# Nanobody design against a bacterial RsbRD N-terminal domain protein

The target is a bacterial protein annotated as containing the N-terminal domain of the RsbT co-antagonist protein RsbRD. The sequence used may represent just one domain.

Target sequence: MAAKKSASAAIPPKERERFEECVAGIRSFLELWTQFYWAFRHAFLGEPVTSQSEYQFLQMKSEVARRHQFLFEQLGDLYINGGLLTDLLRMIVNLEKVSKTQKDNYHKIEKFWHMVFLNLQDTLISIQFRLDQEDKQ

Starting nanobody: QVQLVEYGGGSVQAGGYLRLSCVASGSSFSRLVLGWYRQAPGKERELVASISQSSKAFYADSVKGRFTISRDNAKNTVYLQMNSLKPEDTAVYYCAAWNPFGPGEKYWGQGTQVTVSS

The predicted pose of the binder on its target:
């Protein structure tokens, strides 16, 4: 069995560029994550769901999934509790189902959304901490 | 704009403890990452610990297990509990605050001296 590589050690110079990409990626992902919230919240609050809004929402879900997978592949253990995002995407099937969601279940969706937001922030700060450590060395 | 003031520095013997505090003035404390840096004579300033807006803490390997960072948003204060102090912990300790979402500059305190004698 090969020795497990520690992902938490000092960042080699080539890995530095990769982590800098992740910092920029997480910043833009948090913007998308906020847009994702308002899309499903508007549906819950009664905004009409159309074929066009469903298509646009499903495209947004696909983009969220791609960015999640990128972070998982690039960061491994540094990606704080990334599996929670996958759980949330399973809870939000489409806008029509959100519009018909019972209040208690909707509040659970918002709770998970907020936890994912905080986990993305903490992942960003973890990477920034490591980059700051490497600058000194 | 944020102003930071450090308190709690001093002299202790090796194996001792100190608690530093840093009080922030200005708005938006709860939206900032807070950190402690230190600078020993003749060395570069180094990041020791930071704490996120959700109170997630990160530590340099040299202090992990001995130092604890915490924050109290109601008091606009960040703390550094330093246990099992060693002579190599001797440095000026600086409080810092920054917005993690942009390339903005850090806000810095003026520093507090920590001296650990053998």
């Amino acid at each position: 069995m090969a020795a497990k590589k520690s992902a938490s050690a000092a960042i080699p110079p080539k890995e530095r560029e990769r982590f800098e990409e992740c910092v920029a990626g997480i910043r833009s992902f948090l913007e998308l994550w906020t847009q994702f919230y308002w899309a499903f919240r508007h549906a819950f609050l009664g905004e009409p769901v159309t074929s066009q809004s469903e298509y646009q929402f499903l495209q947004m879900k696909s983009e969220v999934a791609r960015r999640h997978q990128f972070l998982f592949e690039q960061l491994g253990d540094l990606y704080i509790n990334g599996g929670l995002l996958t759980d949330l995407l399973r809870m939000i099937v489409n806008l029509e189902k959100v519009s018909k969601t019972q209040k208690d279940n909707y509040h659970k969706i918002e709770k998970f959304w907020h936890m994912v937001f905080l986990n993305l922030q903490d992942t960003l700060i973890s990477i920034q901490f490591r980059l700051d450590q490497e600058d000194k060395q | 704009q944020v102003q930071l003031v450090e308190y709690g520095g001093g002299s202790v013997q090796a194996g001792g403890y100190l608690r530093l505090s840093c009080v922030a003035s200005g708005s938006s404390f709860s939206r900032l990452v807070l950190g402690w840096y230190r600078q020993a004579p003749g060395k570069e300033r180094e990041l020791v610990a930071s704490i996120s807006q959700s109170s997630k803490a990160f530590y340099a390997d040299s202090v992990k297990g001995r130092f604890t960072i915490s924050r109290d948003n109601a008091k606009n204060t960040v703390y550094l509990q330093m246990n099992s102090l060693k002579p190599e912990d001797t440095a000026v300790y600086y409080c810092a605050a920054w917005n993690p979402f942009g390339p903005g500059e850090k806000y810095w305190g003026q520093g507090t001296q920590v001296t650990v004698s053998s």

The site is mostly helical. Its main stretch runs from target Leu118 to Gln133, mixing nonpolar residues such as Ile125 and Phe129 with polar ones such as Asp122 and Gln128. Arg27, Leu30 and Glu31 add another helical patch, and Ile80 lies in a loop.

The binder is a 118-residue nanobody, numbered sequentially rather than by an antibody scheme. All structures here are computer models, and all effects on binding are predicted from them, not measured. Each variant is built from the running best and compared with it.

## 1. Binder positions 50 and 100

Changing Ser50 to Lys in CDR2 and Pro100 to Lys in CDR3 makes predicted affinity much lower. In the starting design, Ser50 rests against target Phe129, while Pro100 lies on Ile125 and hydrogen-bonds through its backbone to Arg27 and Gln128. The variant has no reliable pose. Long, charged side chains probably suit these nonpolar surfaces poorly, though either change could be responsible. The starting design remains the running best.

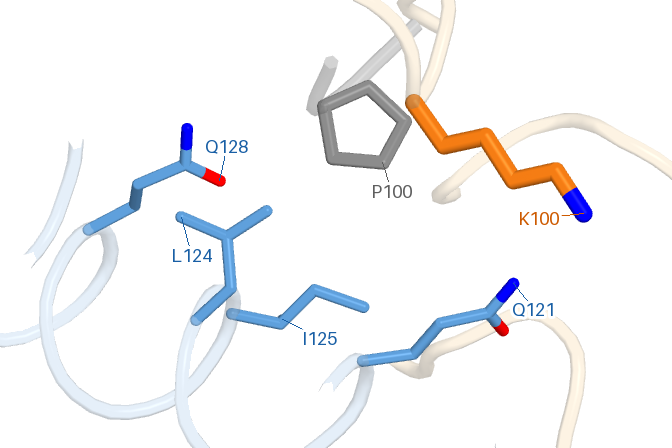
Pro100 to Lys, laid onto the earlier pose near target Gln121, Leu124, Ile125 and Gln128, with the old side chain gray, the new one orange and target residues blue. Here and below, any dashes link polar atoms that lie close in one sampled model; the text goes by what most predictions agree on, which may be fewer bonds.

## 2. Binder positions 54 and 56

Ser54 to Trp with Lys56 to Leu, both in CDR2, is predicted to be very harmful. Ser54 touches target Leu118 and hydrogen-bonds to Asp122, and Lys56 lies against that same aspartate. No dependable complex emerges for the variant. A likely explanation is that the carboxylate loses a hydroxyl partner and a nearby positive charge, receiving bulky, nonpolar neighbours instead. Neither change is kept.

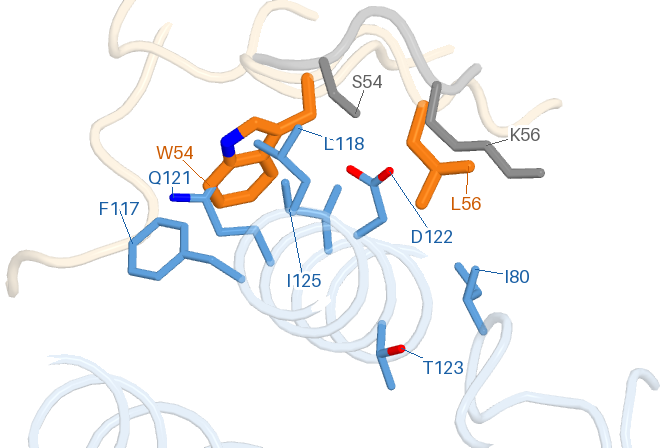
Ser54 to Trp and Lys56 to Leu, laid onto the earlier pose near target Ile80, Leu118 and Asp122.

## 3. Binder positions 53 and 59

With Gln53 to Pro and Tyr59 to Phe in CDR2, predicted affinity is higher. Gln53 only grazes target Gln121 and Ile125, whereas Pro53 settles against Gln121. Proline may also stiffen the loop in a useful shape. Position 59 makes marginal contact with Phe129 before and after. This comparison cannot separate the two changes, and both enter the running best.

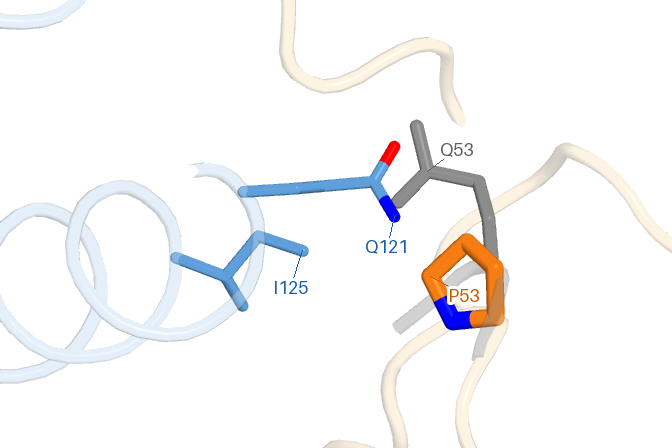
Gln53 to Pro, with target Gln121 and Ile125.

## 4. Binder positions 31, 50 and 101

Arg31 to Leu in CDR1, Ser50 to Leu in CDR2 and Phe101 to Arg in CDR3 are together predicted to be beneficial. Position 31 has no consistent target contact in either form. Leu50 keeps the contact with target Phe129 and offers the ring a larger nonpolar surface than serine does.

Phe101 lies against target Leu30, Phe117, Gln121 and Leu124. Arg101 retains Leu30 and Phe117, gives up Leu124 and hydrogen-bonds to Gln121, in keeping with a side chain that has a hydrocarbon stem and a polar tip. Binder Pro53 loses its packing against Gln121. No single change can be credited, and all three are carried forward.

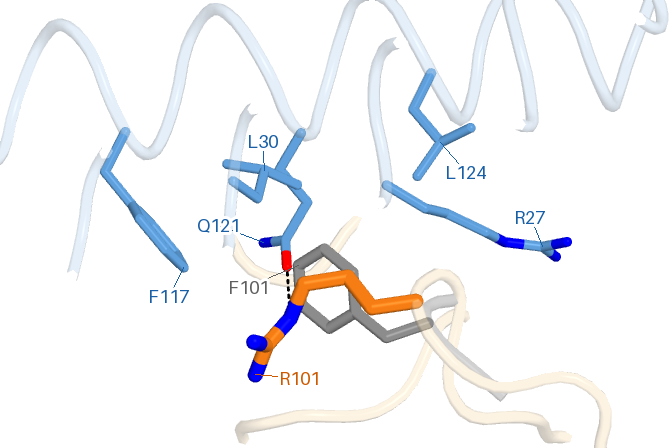
Phe101 to Arg, with target Arg27, Leu30, Phe117, Gln121 and Leu124.

## 5. Binder positions 33, 50 and 101

Predicted affinity is far lower for Val33 to Thr, Leu50 to Thr and Arg101 to Lys. In the running best, Val33 of CDR1 contacts target Ile125, Leu50 contacts Phe129, and Arg101 reaches Leu30, Phe117 and Gln121. The variant's pose is uncertain. Threonine may put an unsatisfied hydroxyl against Ile125, and lysine lacks arginine's broad, flat end. Since serine is accommodated at 50, polarity there is not a sufficient explanation. The changes are dropped.

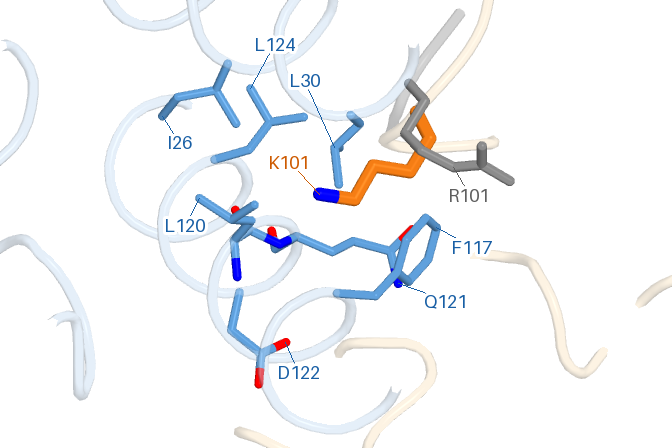
Arg101 to Lys, laid onto the earlier pose near target Leu30, Phe117, Gln121 and Leu124.

## 6. Binder position 100

On its own, Pro100 to Phe is predicted to be strongly deleterious. Phe100 keeps proline's contacts with target Gln121 and Ile125 and adds Leu124, but the backbone hydrogen bonds to Arg27 and Gln128 disappear.

Elsewhere in the binder, Arg101 loses Leu30 and its bond to Gln121, and Ser54 leaves Leu118, although Ser52 gains packing on Ile125 and Pro53 on Gln121. Proline's compact, rigid ring probably holds CDR3 where its backbone can bond to the target, and extra nonpolar contact does not appear to compensate. Pro100 stays.

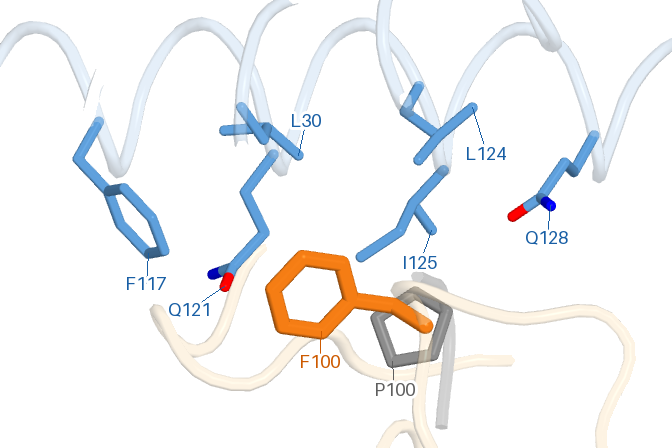
Pro100 to Phe, with target Gln121, Leu124, Ile125 and Gln128.

## 7. Binder position 102

Gly102 to Asn, in CDR3, gives higher predicted affinity. The glycine backbone hydrogen-bonds to target Arg27, while Asn102 has no lasting target contact. Binder Leu47 gains a backbone bond to Gln133, and Leu50 extends to Ile125. Meanwhile, binder Tyr37 loses its bond to Asp132, and Arg101 loses Phe117 and its bond to Gln121.

This mixed exchange does not clearly explain the gain. Replacing a flexible glycine may restrain the loop and shift how the nanobody sits. Asn102 joins the running best.

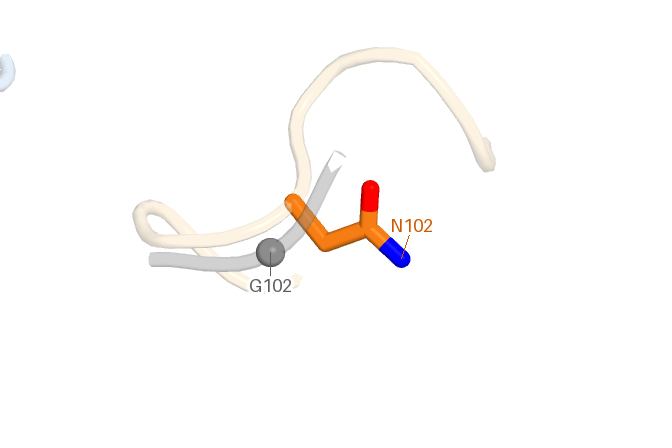
Gly102 to Asn, with no target residue close enough to be drawn.

## 8. Binder positions 50 and 56

The pairing of Leu50 to Val and Lys56 to Arg is predicted to be neutral. The shorter Val50 still touches target Phe129 but no longer reaches Ile125. Arg56 preserves lysine's contacts with Ile80 and Asp122 and forms a salt bridge with the aspartate. A packing loss may offset an electrostatic gain, or both effects may be small. The running best keeps Leu50 and Lys56.

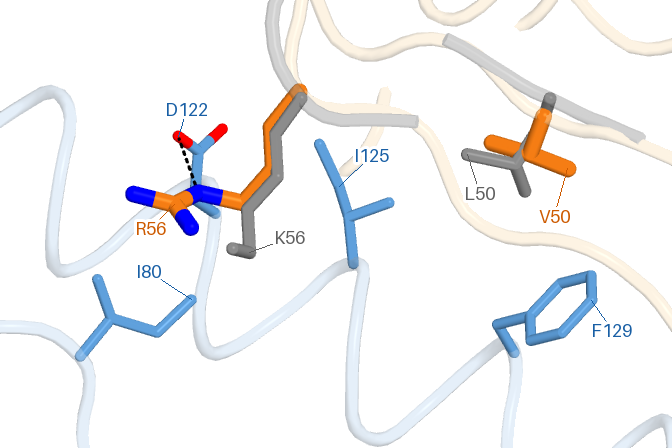
Lys56 to Arg and Leu50 to Val, with target Ile80, Asp122, Ile125 and Phe129.

## 9. Binder positions 52 and 53

Ser52 to Lys plus Pro53 to Asn, in CDR2, lowers predicted affinity sharply. Ser52 hydrogen-bonds to target Asp122, and Pro53 only skims Gln121 and Ile125. The variant cannot be placed with confidence. Lysine complements aspartate in charge but may be too long for a spot that serine fills, and removing proline may loosen the loop. Both changes are discarded.

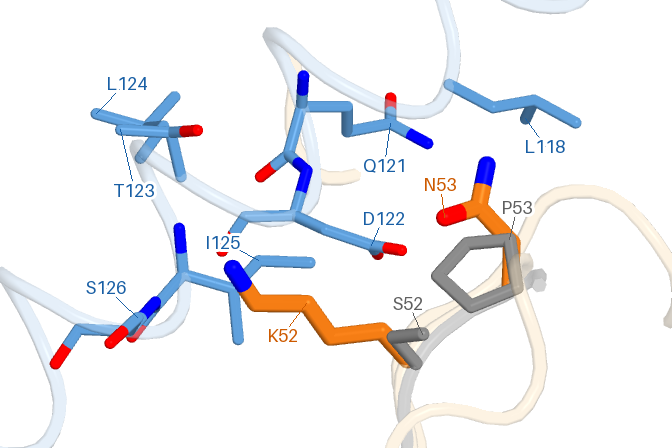
Ser52 to Lys and Pro53 to Asn, laid onto the earlier pose near target Gln121, Asp122 and Ile125.

## 10. Binder position 52

The single change Ser52 to Pro is predicted to be very harmful. Proline has neither a hydroxyl nor a backbone NH, so it cannot replace serine's hydrogen bond to target Asp122, and no convincing pose results. Placing it directly before Pro53 could also distort CDR2. The loss traces to this position, whether through bonding or loop shape, and Ser52 is retained.

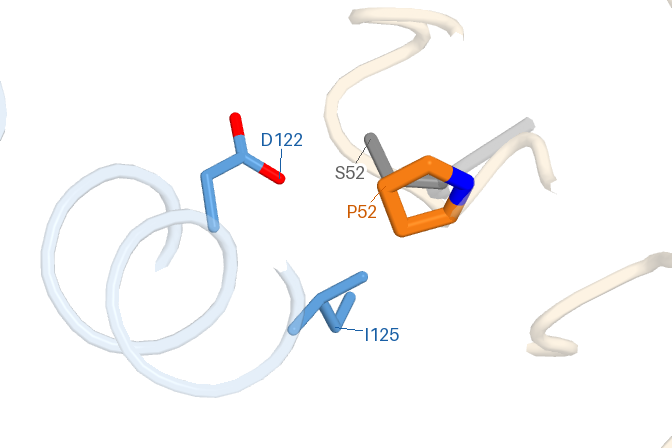
Ser52 to Pro, laid onto the earlier pose near target Asp122 and Ile125.

## 11. Binder positions 52, 58 and 101

A variant carrying Ser52 to Ile, Phe58 to His and Arg101 to Tyr has much lower predicted affinity. In the running best, Ser52 bonds to target Asp122, and Phe58 of CDR2 covers Ile125, Ser126 and Phe129. Arg101 touches Leu30 and bonds to Arg27 through its backbone.

The variant yields no trustworthy pose. Isoleucine cannot bond to the aspartate through its side chain, and histidine is smaller and more polar than phenylalanine, so both are plausible causes. Tyrosine is harder to judge, since earlier designs accommodate an aromatic ring at 101. None is adopted.

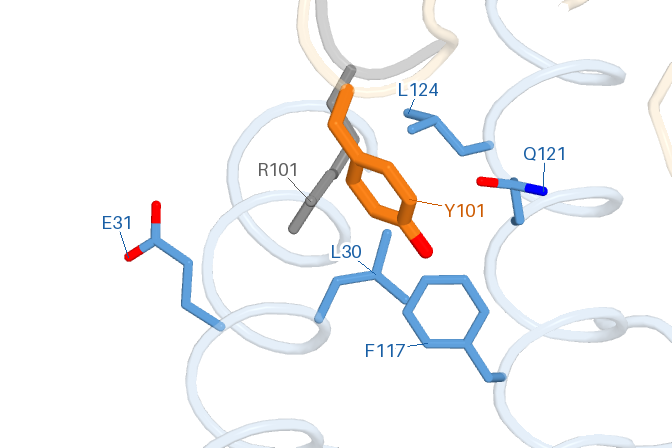
Arg101 to Tyr, laid onto the earlier pose near target Leu30, Glu31, Phe117, Gln121 and Leu124.

## 12. Binder position 59

Phe59 to Tyr, which restores the starting residue, leaves predicted affinity about the same. Either ring only brushes target Phe129, and a contact appears between binder Glu46 and target Lys136. The hydroxyl seems unimportant here. That suggests Pro53 contributes more to the gain in variant 3, although the surrounding sequence now differs. Phe59 remains in the running best.

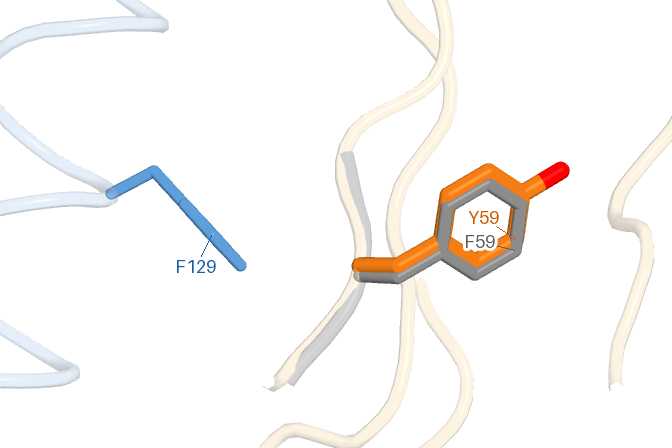
Phe59 to Tyr, with target Phe129.

## 13. Binder positions 54, 56 and 100

Together, Ser54 to Asn, Lys56 to Ala and Pro100 to Val are predicted to be highly deleterious. Beforehand, Ser54 contacts target Leu118 and bonds to Asp122, and Lys56 lies along Ile80 and Asp122. Pro100 rests on Gln121 and Ile125, with a backbone bond to Gln128.

No well-defined pose is found. Asparagine alters the hydrogen-bonding geometry, alanine removes reach and charge, and valine frees the CDR3 backbone, so any could contribute. The running best is unchanged.

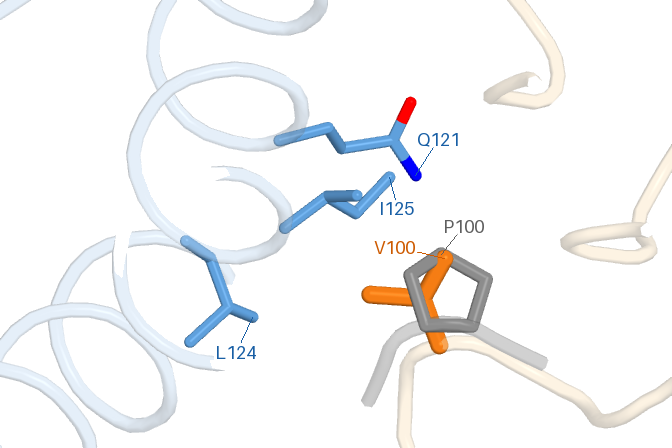
Pro100 to Val, with target Gln121, Leu124 and Ile125.

## 14. Binder positions 54 and 103

For Ser54 to His in CDR2 and Pro103 to Tyr in CDR3, predicted affinity is far lower. Ser54 sits against target Leu118 and Asp122, while Pro103 is only loosely in touch with Gln128. The variant's binding mode is unresolved. Histidine may be too large for the serine's place, and Pro103 may matter for loop shape despite its scant contact. Neither change is carried forward.

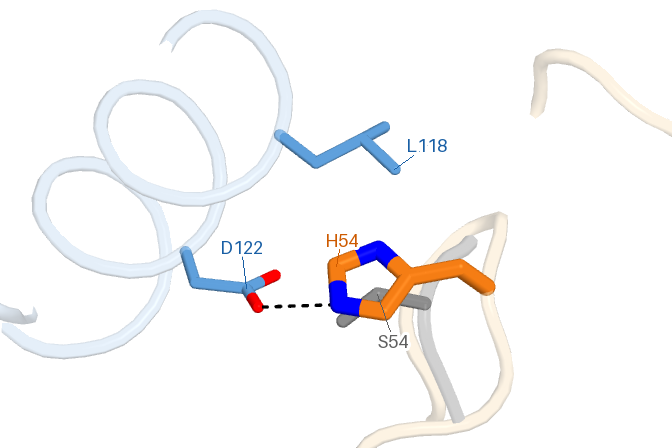
Ser54 to His, with target Leu118 and Asp122.

## 15. Binder positions 59 and 103

Phe59 to Ile with Pro103 to Arg is predicted to be harmful. Ile59, like phenylalanine, hardly meets target Phe129. Where Pro103 grazes Gln128, Arg103 brings a positive charge close to target Arg27, making repulsion a plausible cause.

Binder Leu47 also loses its backbone bond to Gln133, and Leu50 loses Ile125. Other contacts return: Tyr37 bonds to Asp132, the Pro100 backbone bonds to Arg27, and Arg101 touches Phe117. This partly reverses the shift seen in variant 7, and the running best stands.

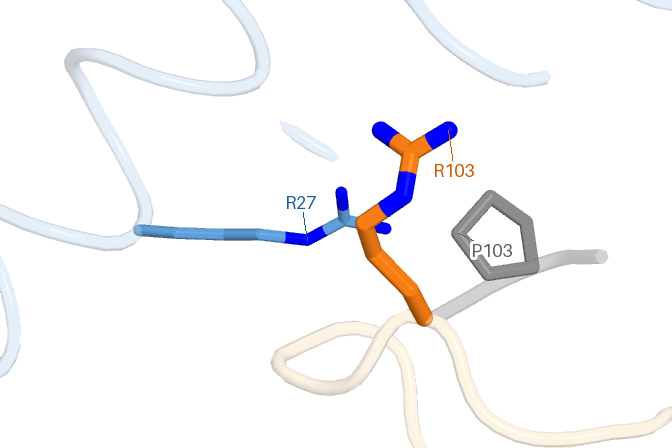
Pro103 to Arg near target Arg27, with the old binder laid onto the new pose.

## 16. Binder positions 58 and 103

Phe58 to Thr and Pro103 to Leu bring much lower predicted affinity. Phe58 spans target Ile125, Ser126 and Phe129, whereas Pro103 sits at the fringe near Gln128. Modelling gives no credible complex. Threonine is probably too small to cover the same patch, and losing proline may add a cost in loop shape. Both changes are set aside.

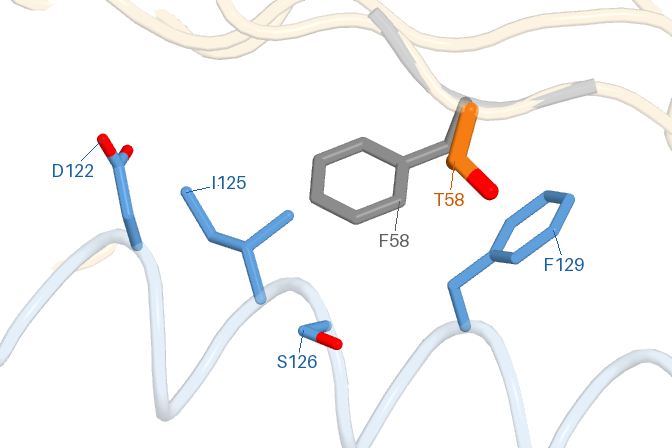
Phe58 to Thr, laid onto the earlier pose near target Asp122, Ile125, Ser126 and Phe129.

## The final design

Variant 7 is the best overall, with a confidently modelled interface and much higher predicted affinity than the start. It carries Arg31 to Leu, Ser50 to Leu, Gln53 to Pro, Tyr59 to Phe, Phe101 to Arg and Gly102 to Asn.

Final nanobody: QVQLVEYGGGSVQAGGYLRLSCVASGSSFSLLVLGWYRQAPGKERELVALISPSSKAFFADSVKGRFTISRDNAKNTVYLQMNSLKPEDTAVYYCAAWNPRNPGEKYWGQGTQVTVSS

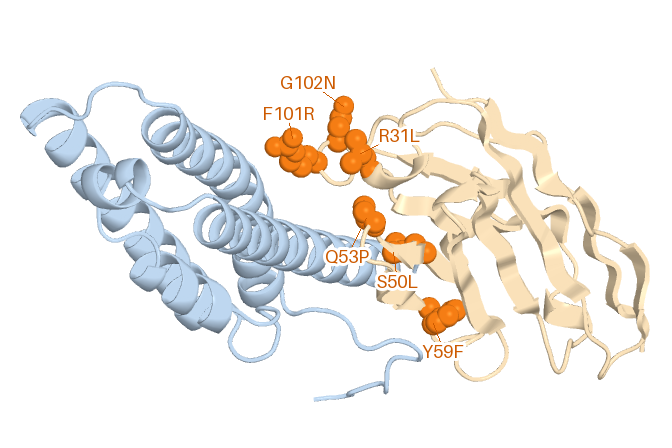
The whole final complex, with the target pale blue, the binder pale orange and side chains that differ from the start as orange spheres.

## What this target wants from a binder

The predictions favor nonpolar cover for target Ile125 and Phe129, supplied by binder Val33, Leu50 and Phe58. Framework Leu47 extends that cover toward Asp132 and bonds to Gln133 through its backbone. Around target Asp122, they favor small hydrogen-bonding side chains at binder 52 and 54, both serine, and a long, positive one at 56. Lysine serves there, and arginine performs comparably when paired with Val50.

In CDR3, the models prefer proline at 100, lying on Ile125 with its backbone bonded to Gln128, and asparagine over glycine at 102. Position 101 reaches target Leu30, with arginine in the best design. Pro53 and Pro103 may help through loop shape, and position 59 accepts phenylalanine or tyrosine.

The clearest changes to avoid are proline at 52 and phenylalanine at 100, each predicted to be very harmful alone. Variants with combined changes also argue, less directly, against bulk at 52 or 54, loss of the charge at 56, smaller polar residues at 58, and replacing Pro103, including with a positive charge near target Arg27.